Target, leucine-rich repeat-containing protein 51 from Macaca mulatta: MNKRDYMNTSVQEPPLDYSFRSIHVIQDLVNEEPRTGLRPLKRSKSGKSLTQSLWLNNNVLNDLRDFNQVASQLLEHPENLAWIDLSFNDLTSIDPVLTTFFNLSVLYLHGNSIQHLGEVNKLAVLPRLRSLTLHGNPMEEEKGYRQYVLCTLPHITTFDFSGVTKADRTTAEVWKRMNIKPKKARIKQNTL
Binder, the starting 86-residue minibinder: MSRFERLFKRIKKKLEEILENDKELSKEERIAIKWVIGGMDDLYEMLGPDLQAGDLLYVLDTAYRGYSNGSPRVKEILEELMEEIR

Predicted starting complex, target first:
């Protein structure tokens, strides 16, 4: 029945857009109506969105507890979620729930309150992440911000909307060698 | 090419020319403009031929609300571009 549709379709649904709605609790998305652009939203037989993009930017989220469960209520194929925009919220950390979206390709986290560079390590398991933003978080003030992210995420091609060049990768590797001591050597030298 | 595709490319080119030619932009203003271009590129990559003017307005409006505070040149640029789309 849908064989013809599969063979010829690469049509992307517009993002499921919950931006600018003053949402504080992620669970409230199930009771909110998404913003609609100039085109109708397509929904599955179960009433869920078929999109691969979820926009949550410019809300007041500080917690992503149960985000994977909420995404499953909104999306027919949450496993295909490839773009999450969480920019301009009140997040203080990078929640590991985001790593349950194995096909995530674009993640915007700019304009939050994420405190520490080490939070980036949580994203290293995402095999398809290619575009990441973190600008406008307190962690940006830490020394070696760009170099640390590029070393930690060797597969991203865009960081803070700037393309990652071969020279950037080389610079980050040199920076890592000069600024990050091997843990084994550090423990050996830590005699108190 | 469609009328919208020409509009999208024109807006992107205007932003690229501002980055290249405006020597008075602050570091923060340059970053904001790069981010508008990057958001437009990601949007185009994800939506392709299904991209519409309303989708572009959302990117510009997001950037406007996110970057207008403390960046009066960026605010003015984004207001002008959003009016061109309407």
């Amino acid at each position: 029945m849908n064989k013809r549709d599969y063979m010829n379709t690469s049509v992307q649904e517009p993002p499921l857009d919950y931006s600018f709605r003053s949402i504080h609790v992620i669970q409230d998305l199930v009771n909110e109506e998404p913003r609609t652009g100039l085109r109708p939203l397509k929904r599955s037989k179960s009433g869920k969105s078929l999109t691969q993009s979820l926009w949550l930017n410019n809300n007041v989220l500080n917690d992503l507890r149960d985000f994977n469960q909420v995404a499953s209520q909104l999306l027919e194929h949450p496993e295909n979620l490839a773009w999450i925009d969480l920019s301009f919220n009140d997040l203080t950390s990078i929640d590991p729930v985001l790593t349950t979206f194995f096909n995530l390709s674009v993640l915007y986290l700019h304009g939050n309150s994420i405190q520490h560079l080490g939070e980036v390590n949580k994203l290293a398991v995402l095999p398809r992440l290619r575009s990441l933003t973190l600008h406008g978080n307190p962690m940006e003030e830490e020394k070696g911000y760009r170099q640390y992210v590029l070393c930690t995420l060797p597969h991203i091609t865009t960081f803070d909307f700037s393309g990652v060049t071969k020279a950037d990768r080389t610079t980050a590797e040199v920076w890592k060698r000069m600024n990050i001591k091997p843990k084994k050597a550090r423990i050996k030298q830590n005699t108190l | 090419m469609s009328r919208f595709e020409r509009l999208f490319k024109r807006i992107k080119k205007k932003l690229e020319e501002i980055l290249e030619n405006d020597k008075e932009l602050s570091k923060e203003e340059r970053i904001a403009i790069k981010w508008v271009i990057g958001g437009m590129d990601d949007l185009y990559e994800m939506l392709g031929p299904d991209l519409q003017a309303g989708d572009l307005l959302y990117v510009l409006d997001t950037a406007y609300r996110g970057y207008s505070n403390g960046s009066p040149r960026v605010k003015e640029i984004l207001e002008e571009l959003m009016e061109e789309i309407r």

The site on the target is a broad, mostly aromatic surface. Trp55, Trp83 and Tyr108 lie on strands, with His110, His135 and Phe161 on nearby loops. Around them run the loop near Pro14 and Pro15, the stretch from Arg35 to Arg39, and Arg130. The binder covers this surface with its helices 2 and 3. At the start, its Trp35 rests on the target's His110, His135 and Phe161, its Leu43 on Trp55 and Trp83, and its Asp55 pairs with Arg39. Every structure and every outcome described here is computed, and none has been measured. At each step, try to guess the outcome before reading on.

The first step carries two mutations on helix 2: lysine 34 to methionine and leucine 43 to arginine. Lys34 only grazes the target's Phe161, while Leu43 sits against Trp55 and Trp83. The double variant's predicted affinity probably sinks far below that of the parent sequence, which stays as it is. The model settles on no reliable placement, so new contacts cannot be read. A likely factor is the charge that arginine brings to a greasy contact, though the two mutations are not separated.

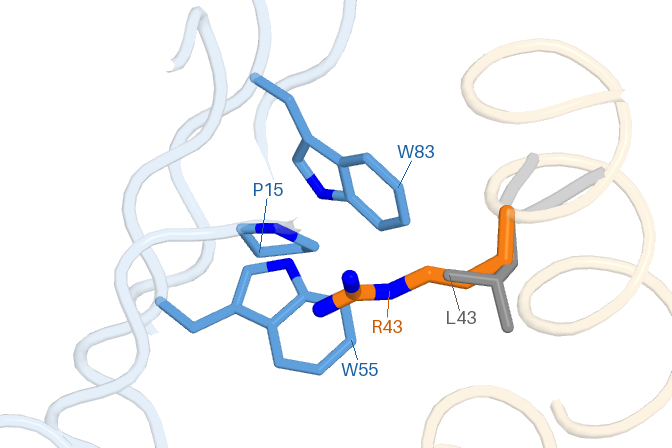
Leucine 43 to arginine, laid onto the earlier design's pose, with the old side chain gray, the new one orange and the target's Pro15, Trp55 and Trp83 blue. Only one of the repeated predictions is pictured each time, with dashes for its possible hydrogen bonds; only those that persist from model to model count as bonds in the text.

The next step is a single mutation, glycine 38 to glutamate, also on helix 2. Gly38 lies lightly against the target's Tyr108 and Phe161. Glutamate here greatly loosens the predicted grip on the target, and the parent sequence is kept. The pose is again unreliable. Glutamate is larger and charged, and probably suits this close, aromatic spot poorly.

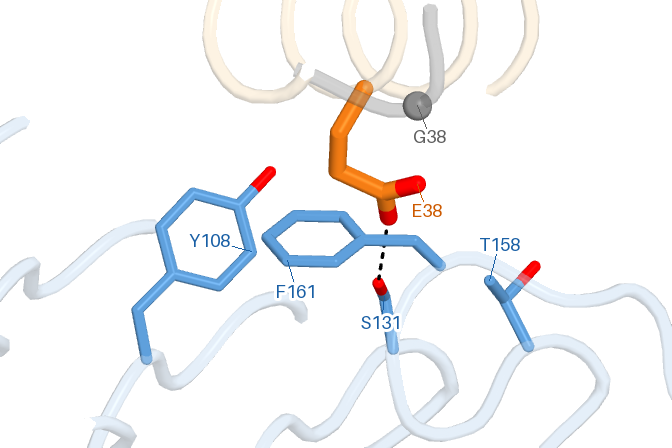
Glycine 38 to glutamate, with the target's Tyr108, Ser131, Thr158 and Phe161.

Now two glycines on helix 3 change together: glycine 54 to serine and glycine 66 to arginine. Gly54 lightly touches the target's Leu38, and Gly66 lightly touches Phe88. Against the target, the pair is predicted to perform far worse than the parent sequence, which carries on unchanged. No trustworthy pose emerges. Arginine's bulk may be hard to fit beside Phe88, but serine's share is unknown.

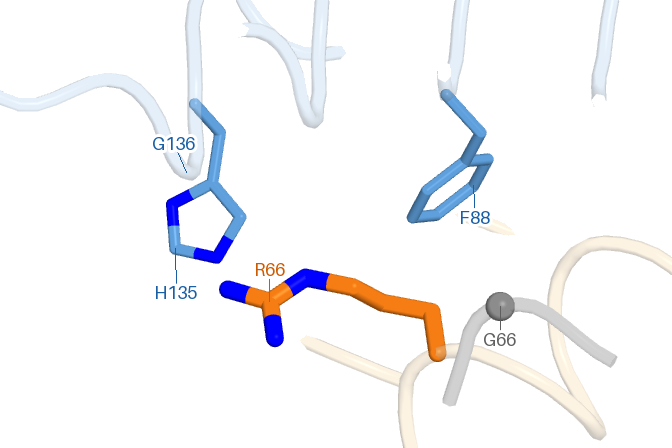
Glycine 66 to arginine, with the target's Phe88, His135 and Gly136.

Next comes arginine 65 to glycine, on helix 3, where the arginine side chain lies on the target's Phe20. The variant's predicted affinity probably stays level with that of the parent sequence, and the mutation is not carried forward. Gly65 keeps no lasting contact with the target, which suggests that the arginine's contact with Phe20 contributes little here.

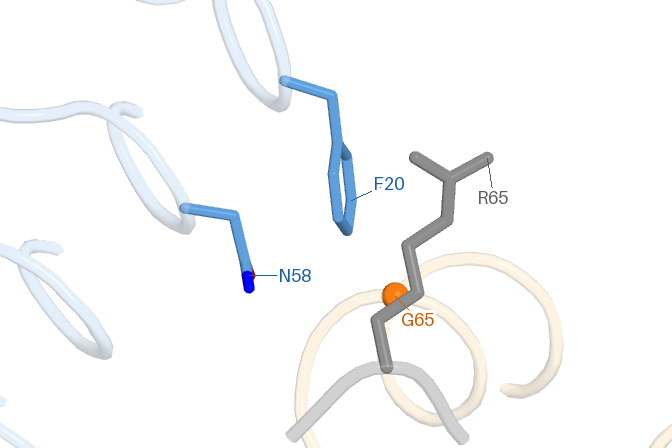
Arginine 65 to glycine, with the target's Phe20 and Asn58.

Two helix 2 residues change in the next step: isoleucine 31 to lysine and leucine 43 to aspartate. Ile31 rests on the target's His135, and Leu43 on Trp55 and Trp83. Together they greatly loosen the predicted grip, so the parent sequence stays. There is no dependable pose to inspect. Both mutations swap a greasy side chain for a charged one, a plausible cause, but their shares cannot be divided.

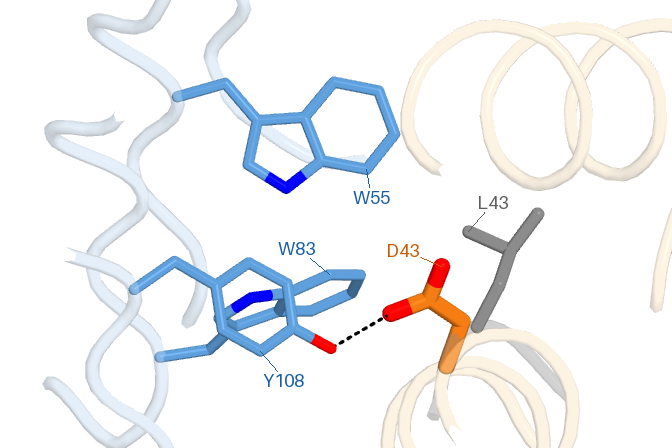
Leucine 43 to aspartate, with the target's Trp55, Trp83 and Tyr108.

A milder pair follows: isoleucine 31 to valine and aspartate 50 to alanine. Ile31 still rests on His135, and Asp50, in a loop, hydrogen-bonds to the target's Arg39 through its own backbone. The variant is predicted to perform on par with the parent sequence, which is retained. Val31 now only skims His135, and Ala50 holds no steady contact. Valine is still greasy, if smaller, which may be why the swap is tolerated.

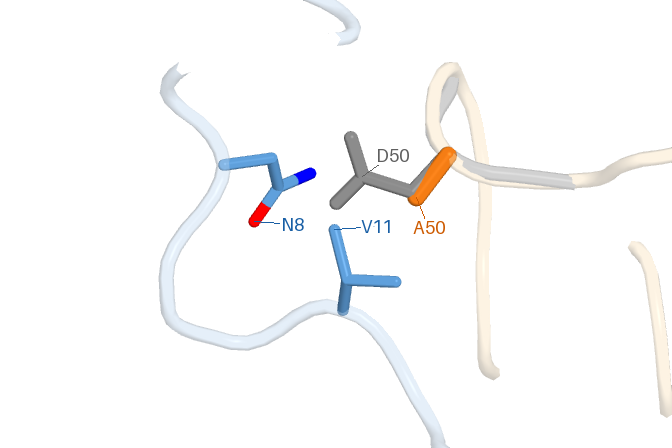
Aspartate 50 to alanine, the old binder laid onto the new pose, with the target's Asn8 and Val11.

Aspartate 61 to glutamate, on helix 3, is next. Asp61 makes no lasting contact with the target. The variant's predicted affinity probably stays level with the parent sequence's, and the mutation is left behind. Glu61 makes no steady contact either. The charge is the same and only the length differs, so a flat result is unsurprising.

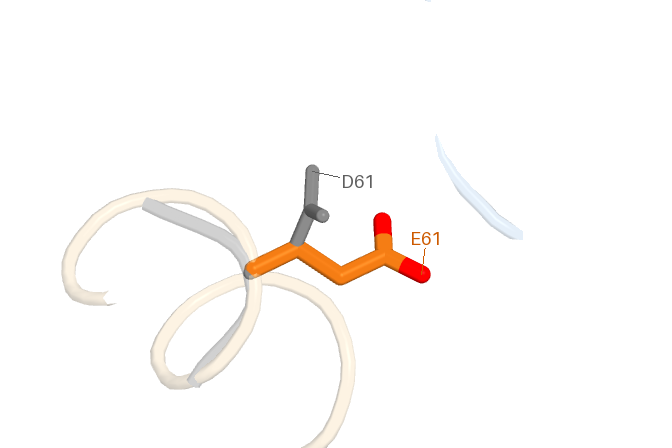
Aspartate 61 to glutamate, the old binder laid onto the new pose, with no target residue close enough to be drawn.

Staying on helix 3, the next mutation is tyrosine 58 to glutamine. Tyr58 lies against the target's Trp55. Glutamine here greatly improves the predicted grip, and it joins the parent sequence. Gln58 keeps the contact with Trp55 and adds a hydrogen bond to the target's Asp17, as its polar side chain allows. Elsewhere, the binder's Asp42 now forms a salt bridge with Arg130, Glu45 also reaches Arg130, and Leu43 gains Pro15.

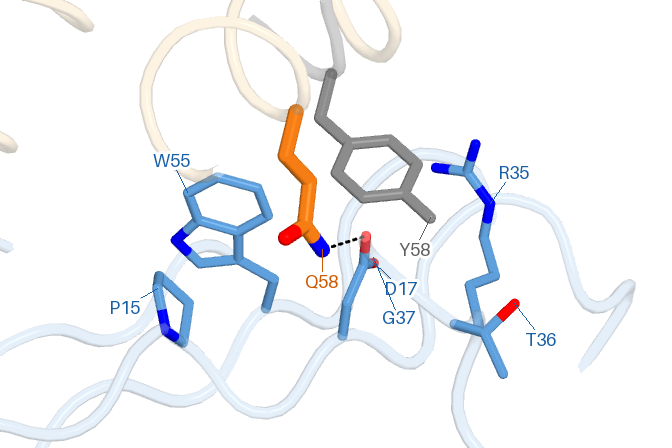
Tyrosine 58 to glutamine, with the target's Pro15, Asp17, Arg35, Thr36, Gly37 and Trp55.

On this new parent, aspartate 42 becomes asparagine and aspartate 50 becomes glutamate. Asp42 contacts Trp83, Val106 and Tyr108, hydrogen-bonds to Tyr108 and Ser131, and pairs with Arg130. Asp50 rests on Val11 and Gln12 and hydrogen-bonds to the backbone of Gln12. The pair is predicted to perform worse than the parent sequence, which stays. Asn42 keeps the Tyr108 hydrogen bond but loses those to Ser131 and Arg130; Glu50 keeps only its packing on Gln12. Asparagine's missing charge probably matters, though glutamate 50 may share the blame.

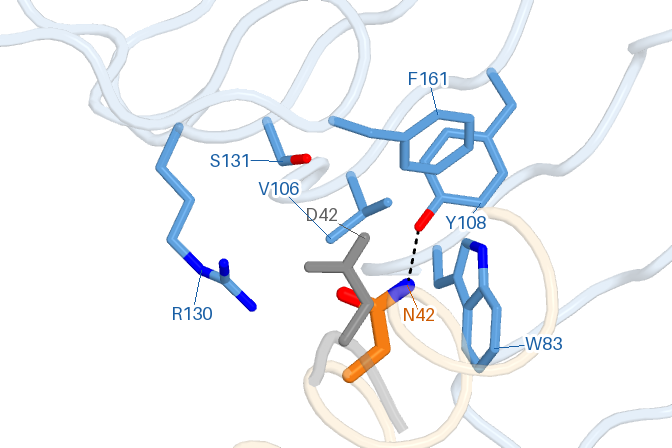
Aspartate 42 to asparagine, with the target's Trp83, Val106, Tyr108, Arg130, Ser131 and Phe161.

The next step joins tryptophan 35 to methionine, on helix 2, with threonine 62 to asparagine, on helix 3. Trp35 lies on the target's His110 and Phe161; Thr62 brushes several residues, among them Trp55 and Asn57. The variant's predicted affinity probably rises above that of the parent sequence, and both mutations are carried forward. Met35 adds Phe88 to its contacts, while Asn62 packs on Trp55 and hydrogen-bonds to Asn57. That polar match may help, but the two effects are not isolated.

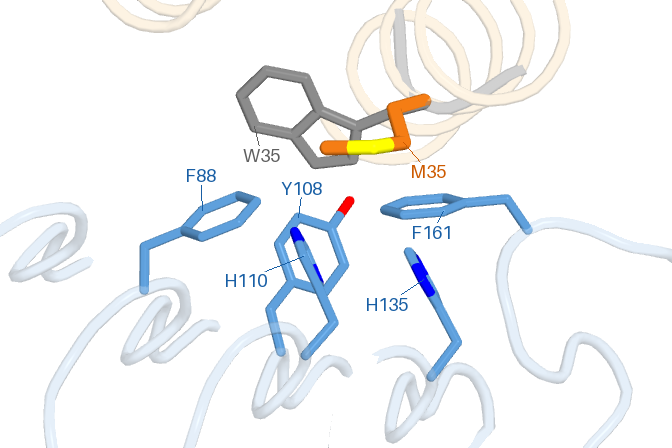
Tryptophan 35 to methionine, with the target's Phe88, Tyr108, His110, His135 and Phe161.

Leucine 43 to phenylalanine now comes with arginine 65 to lysine. Leu43 sits on the target's Pro15 and Trp83; Arg65 sits on Phe20 and Arg35, with its charge close to Arg35's like charge. Together they loosen the predicted grip, and the parent sequence is unchanged. Phe43 adds Trp55 to its contacts, and Lys65 keeps Phe20 but no longer packs on Arg35. The contacts do not clearly explain the loss.

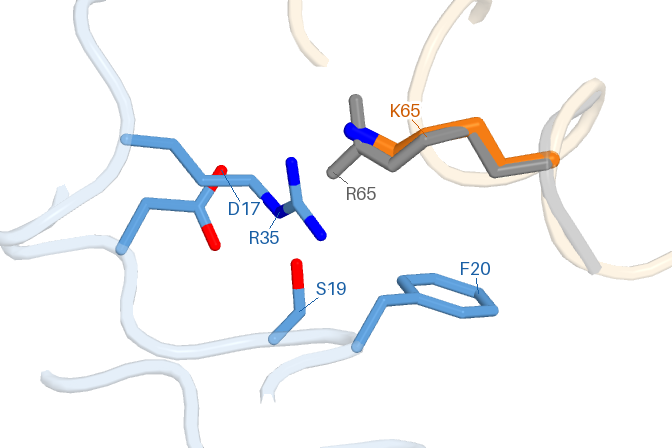
Arginine 65 to lysine, with the target's Asp17, Ser19, Phe20 and Arg35.

Glycine 39 to methionine, on helix 2, is tried alone. Gly39 lightly touches Trp83, Tyr108 and Phe161. The variant is predicted to perform on par with the parent sequence, which is kept. Met39 packs on Trp55, Tyr108 and Phe161, yet this extra greasy contact brings no predicted gain.

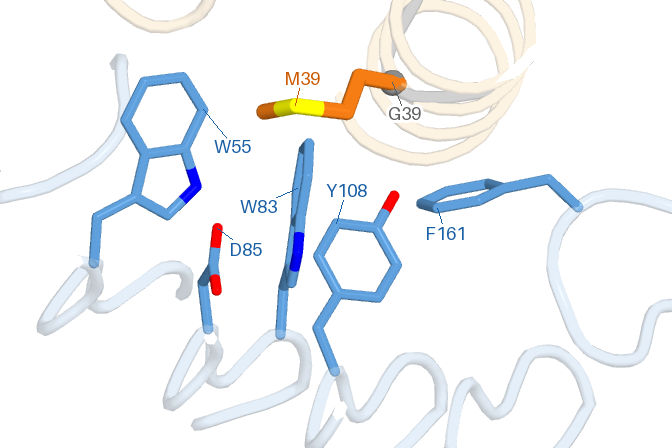
Glycine 39 to methionine, with the target's Trp55, Trp83, Asp85, Tyr108 and Phe161.

Methionine 46 to leucine is paired with glutamine 58 to tyrosine. Met46 rests on the target's Ala82 and Trp83; Gln58 packs on Trp55 and hydrogen-bonds to the backbone of Pro15. The variant's predicted affinity probably sinks far below the parent sequence's, and neither mutation is kept. Leu46 holds the same contacts. Tyr58 touches more residues and hydrogen-bonds to the backbone of Arg35, but the binder loses Asp42's and Glu45's contacts with Arg130 and Leu43's with Pro15. Tyrosine's bulk may disturb these neighbors.

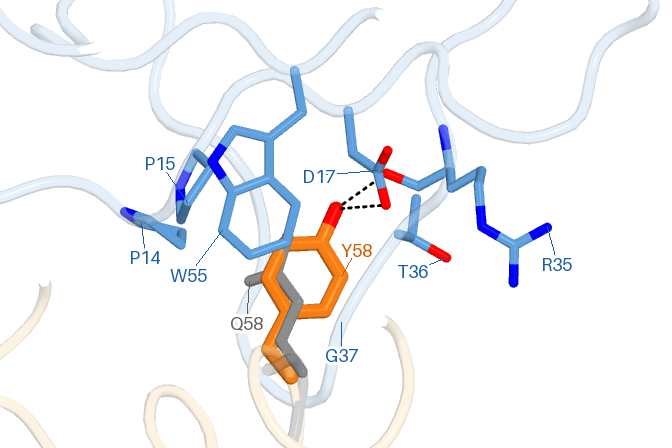
Glutamine 58 to tyrosine, with the target's Pro14, Pro15, Asp17, Arg35, Thr36, Gly37 and Trp55.

Glutamine 58 to tyrosine returns, now with asparagine 62 to threonine. Asn62 packs on Trp55 and hydrogen-bonds to Asn57. The pair greatly loosens the predicted grip, and the parent sequence stands. Tyr58 hydrogen-bonds to the backbone of Thr36 and Gly37, but Leu43 again loses Pro15, and Thr62 makes only light contacts. The shorter threonine probably cannot replace asparagine's polar reach, though the shares remain mixed.

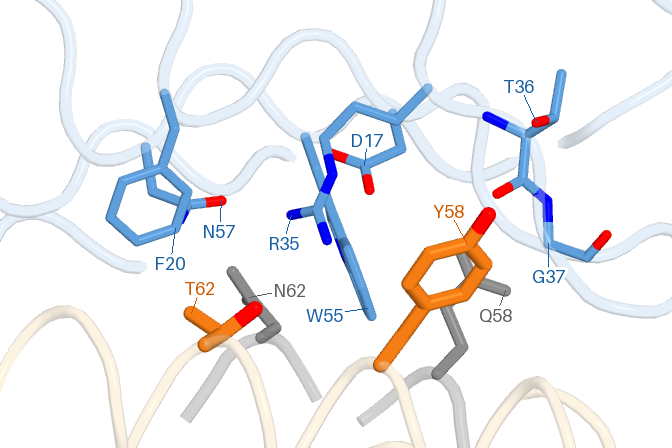
Glutamine 58 to tyrosine and asparagine 62 to threonine, with the target's Asp17, Phe20, Arg35, Thr36, Gly37, Trp55 and Asn57.

Two helix 3 mutations come next: aspartate 55 to serine and glutamine 58 to asparagine. Asp55 forms a salt bridge with the target's Arg39, and Gln58 has the contacts just described. The pair is predicted to perform far worse than the parent sequence, which remains. Ser55 still hydrogen-bonds to Arg39 but carries no charge to pair with it, a likely part of the loss. Asn58 packs on Pro15 and Trp55 without the hydrogen bond.

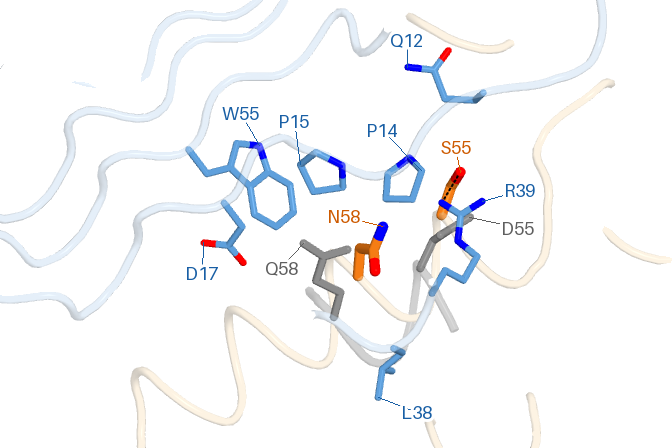
Glutamine 58 to asparagine and aspartate 55 to serine, with the target's Gln12, Pro14, Pro15, Asp17, Leu38, Arg39 and Trp55.

Back on helix 2, isoleucine 31 becomes phenylalanine and methionine 35 becomes tyrosine. Ile31 only skims His135; Met35 packs on Phe88, His110 and Phe161. The variant's predicted affinity probably rises above the parent sequence's, and both mutations are carried forward. Phe31 now packs on His110, His135 and Phe161. Tyr35 packs on Tyr108, His110 and Phe161 and hydrogen-bonds to Asp85. Aromatic side chains plausibly suit this aromatic patch, but the pair is not split.

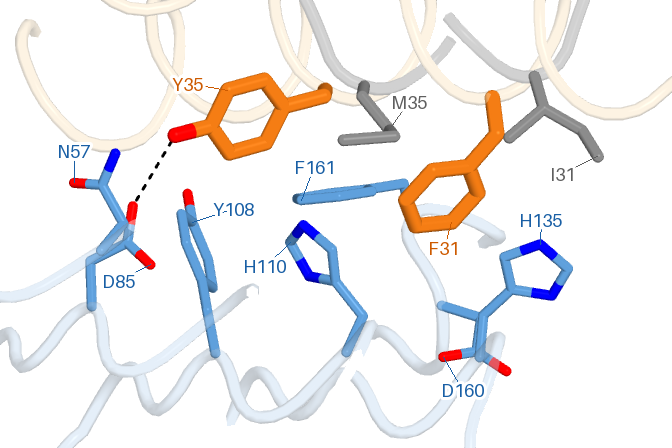
Methionine 35 to tyrosine and isoleucine 31 to phenylalanine, with the target's Asn57, Asp85, Tyr108, His110, His135, Asp160 and Phe161.

Glutamine 58 to asparagine is tried again, this time with arginine 65 to lysine. Gln58 now hydrogen-bonds to Asp17 and packs on Trp55; Arg65 rests on Phe20 and Arg35. Together they leave the predicted grip unchanged, and the parent sequence stays. Asn58, one carbon shorter, makes only light contacts, and Lys65 keeps Phe20. Since asparagine 58 is tolerated here, the earlier large loss probably owes much to serine 55, although the parent has changed in between.

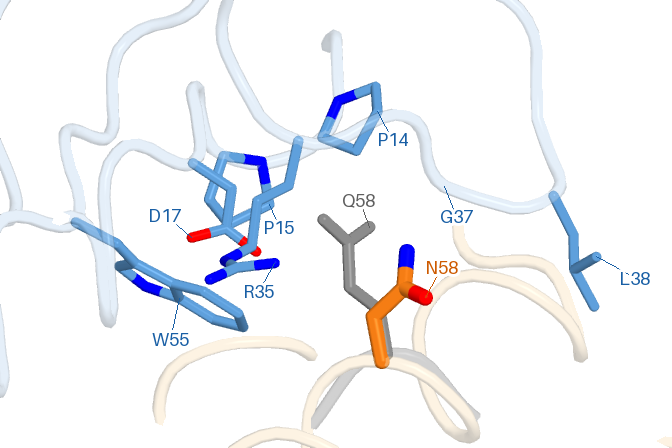
Glutamine 58 to asparagine, with the target's Pro14, Pro15, Asp17, Arg35, Gly37, Leu38 and Trp55.

Asparagine 62 to proline is a single mutation on helix 3. Asn62 hydrogen-bonds to the target's Ser19 and Asn57 and packs on Trp55. The variant is predicted to perform worse than the parent sequence, which is kept. Pro62 only brushes Phe20, Trp55 and Asn57. Its side chain cannot hydrogen-bond, which probably accounts for at least part of the loss.

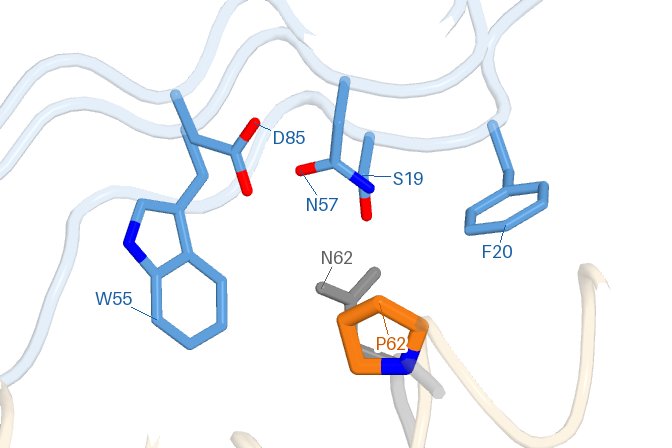
Asparagine 62 to proline, with the target's Ser19, Phe20, Trp55, Asn57 and Asp85.

The best design overall is therefore the parent sequence set by phenylalanine 31 and tyrosine 35, which also carries glutamine 58 and asparagine 62. Its predicted affinity is far above that of the starting design.

Best design: MSRFERLFKRIKKKLEEILENDKELSKEERFAIKYVIGGMDDLYEMLGPDLQAGDLLQVLDNAYRGYSNGSPRVKEILEELMEEIR

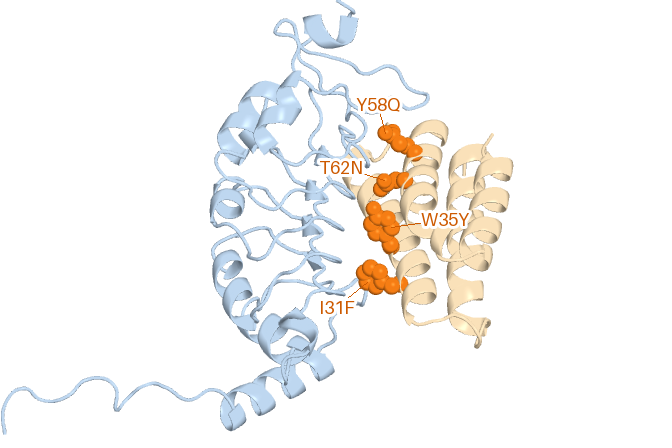
The whole final complex, with the target pale blue, the binder pale orange and the side chains that differ from the start shown as orange spheres.

What, then, does this target want from a binder? On helix 2, the predictions favor aromatic side chains at 31 and 35, facing His110, His135 and Phe161, though these were tested only together. They favor leucine at 43, against Pro15 and Trp83: arginine, aspartate and phenylalanine all rank lower there, each alongside a second mutation. An acid at 42 fits Arg130 and Tyr108, and glycine 38 should not become glutamate.

On helix 3, aspartate 55 appears to matter for its charge opposite Arg39. Position 58 favors a modest polar side chain beside Trp55 and Asp17. Glutamine clearly beats tyrosine when swapped alone, and asparagine may serve. Position 62 favors asparagine, which can hydrogen-bond to Ser19 and Asn57; proline does worse there. Positions 39, 61 and 65 look more forgiving, as methionine 39, glutamate 61 and glycine 65 each change little in the parent where they were tried.

The predictions advise against placing charge on the greasy, aromatic surface, and against judging a mutation by how many residues it touches. Tyrosine 58 and methionine 39 both gain contacts without any predicted benefit.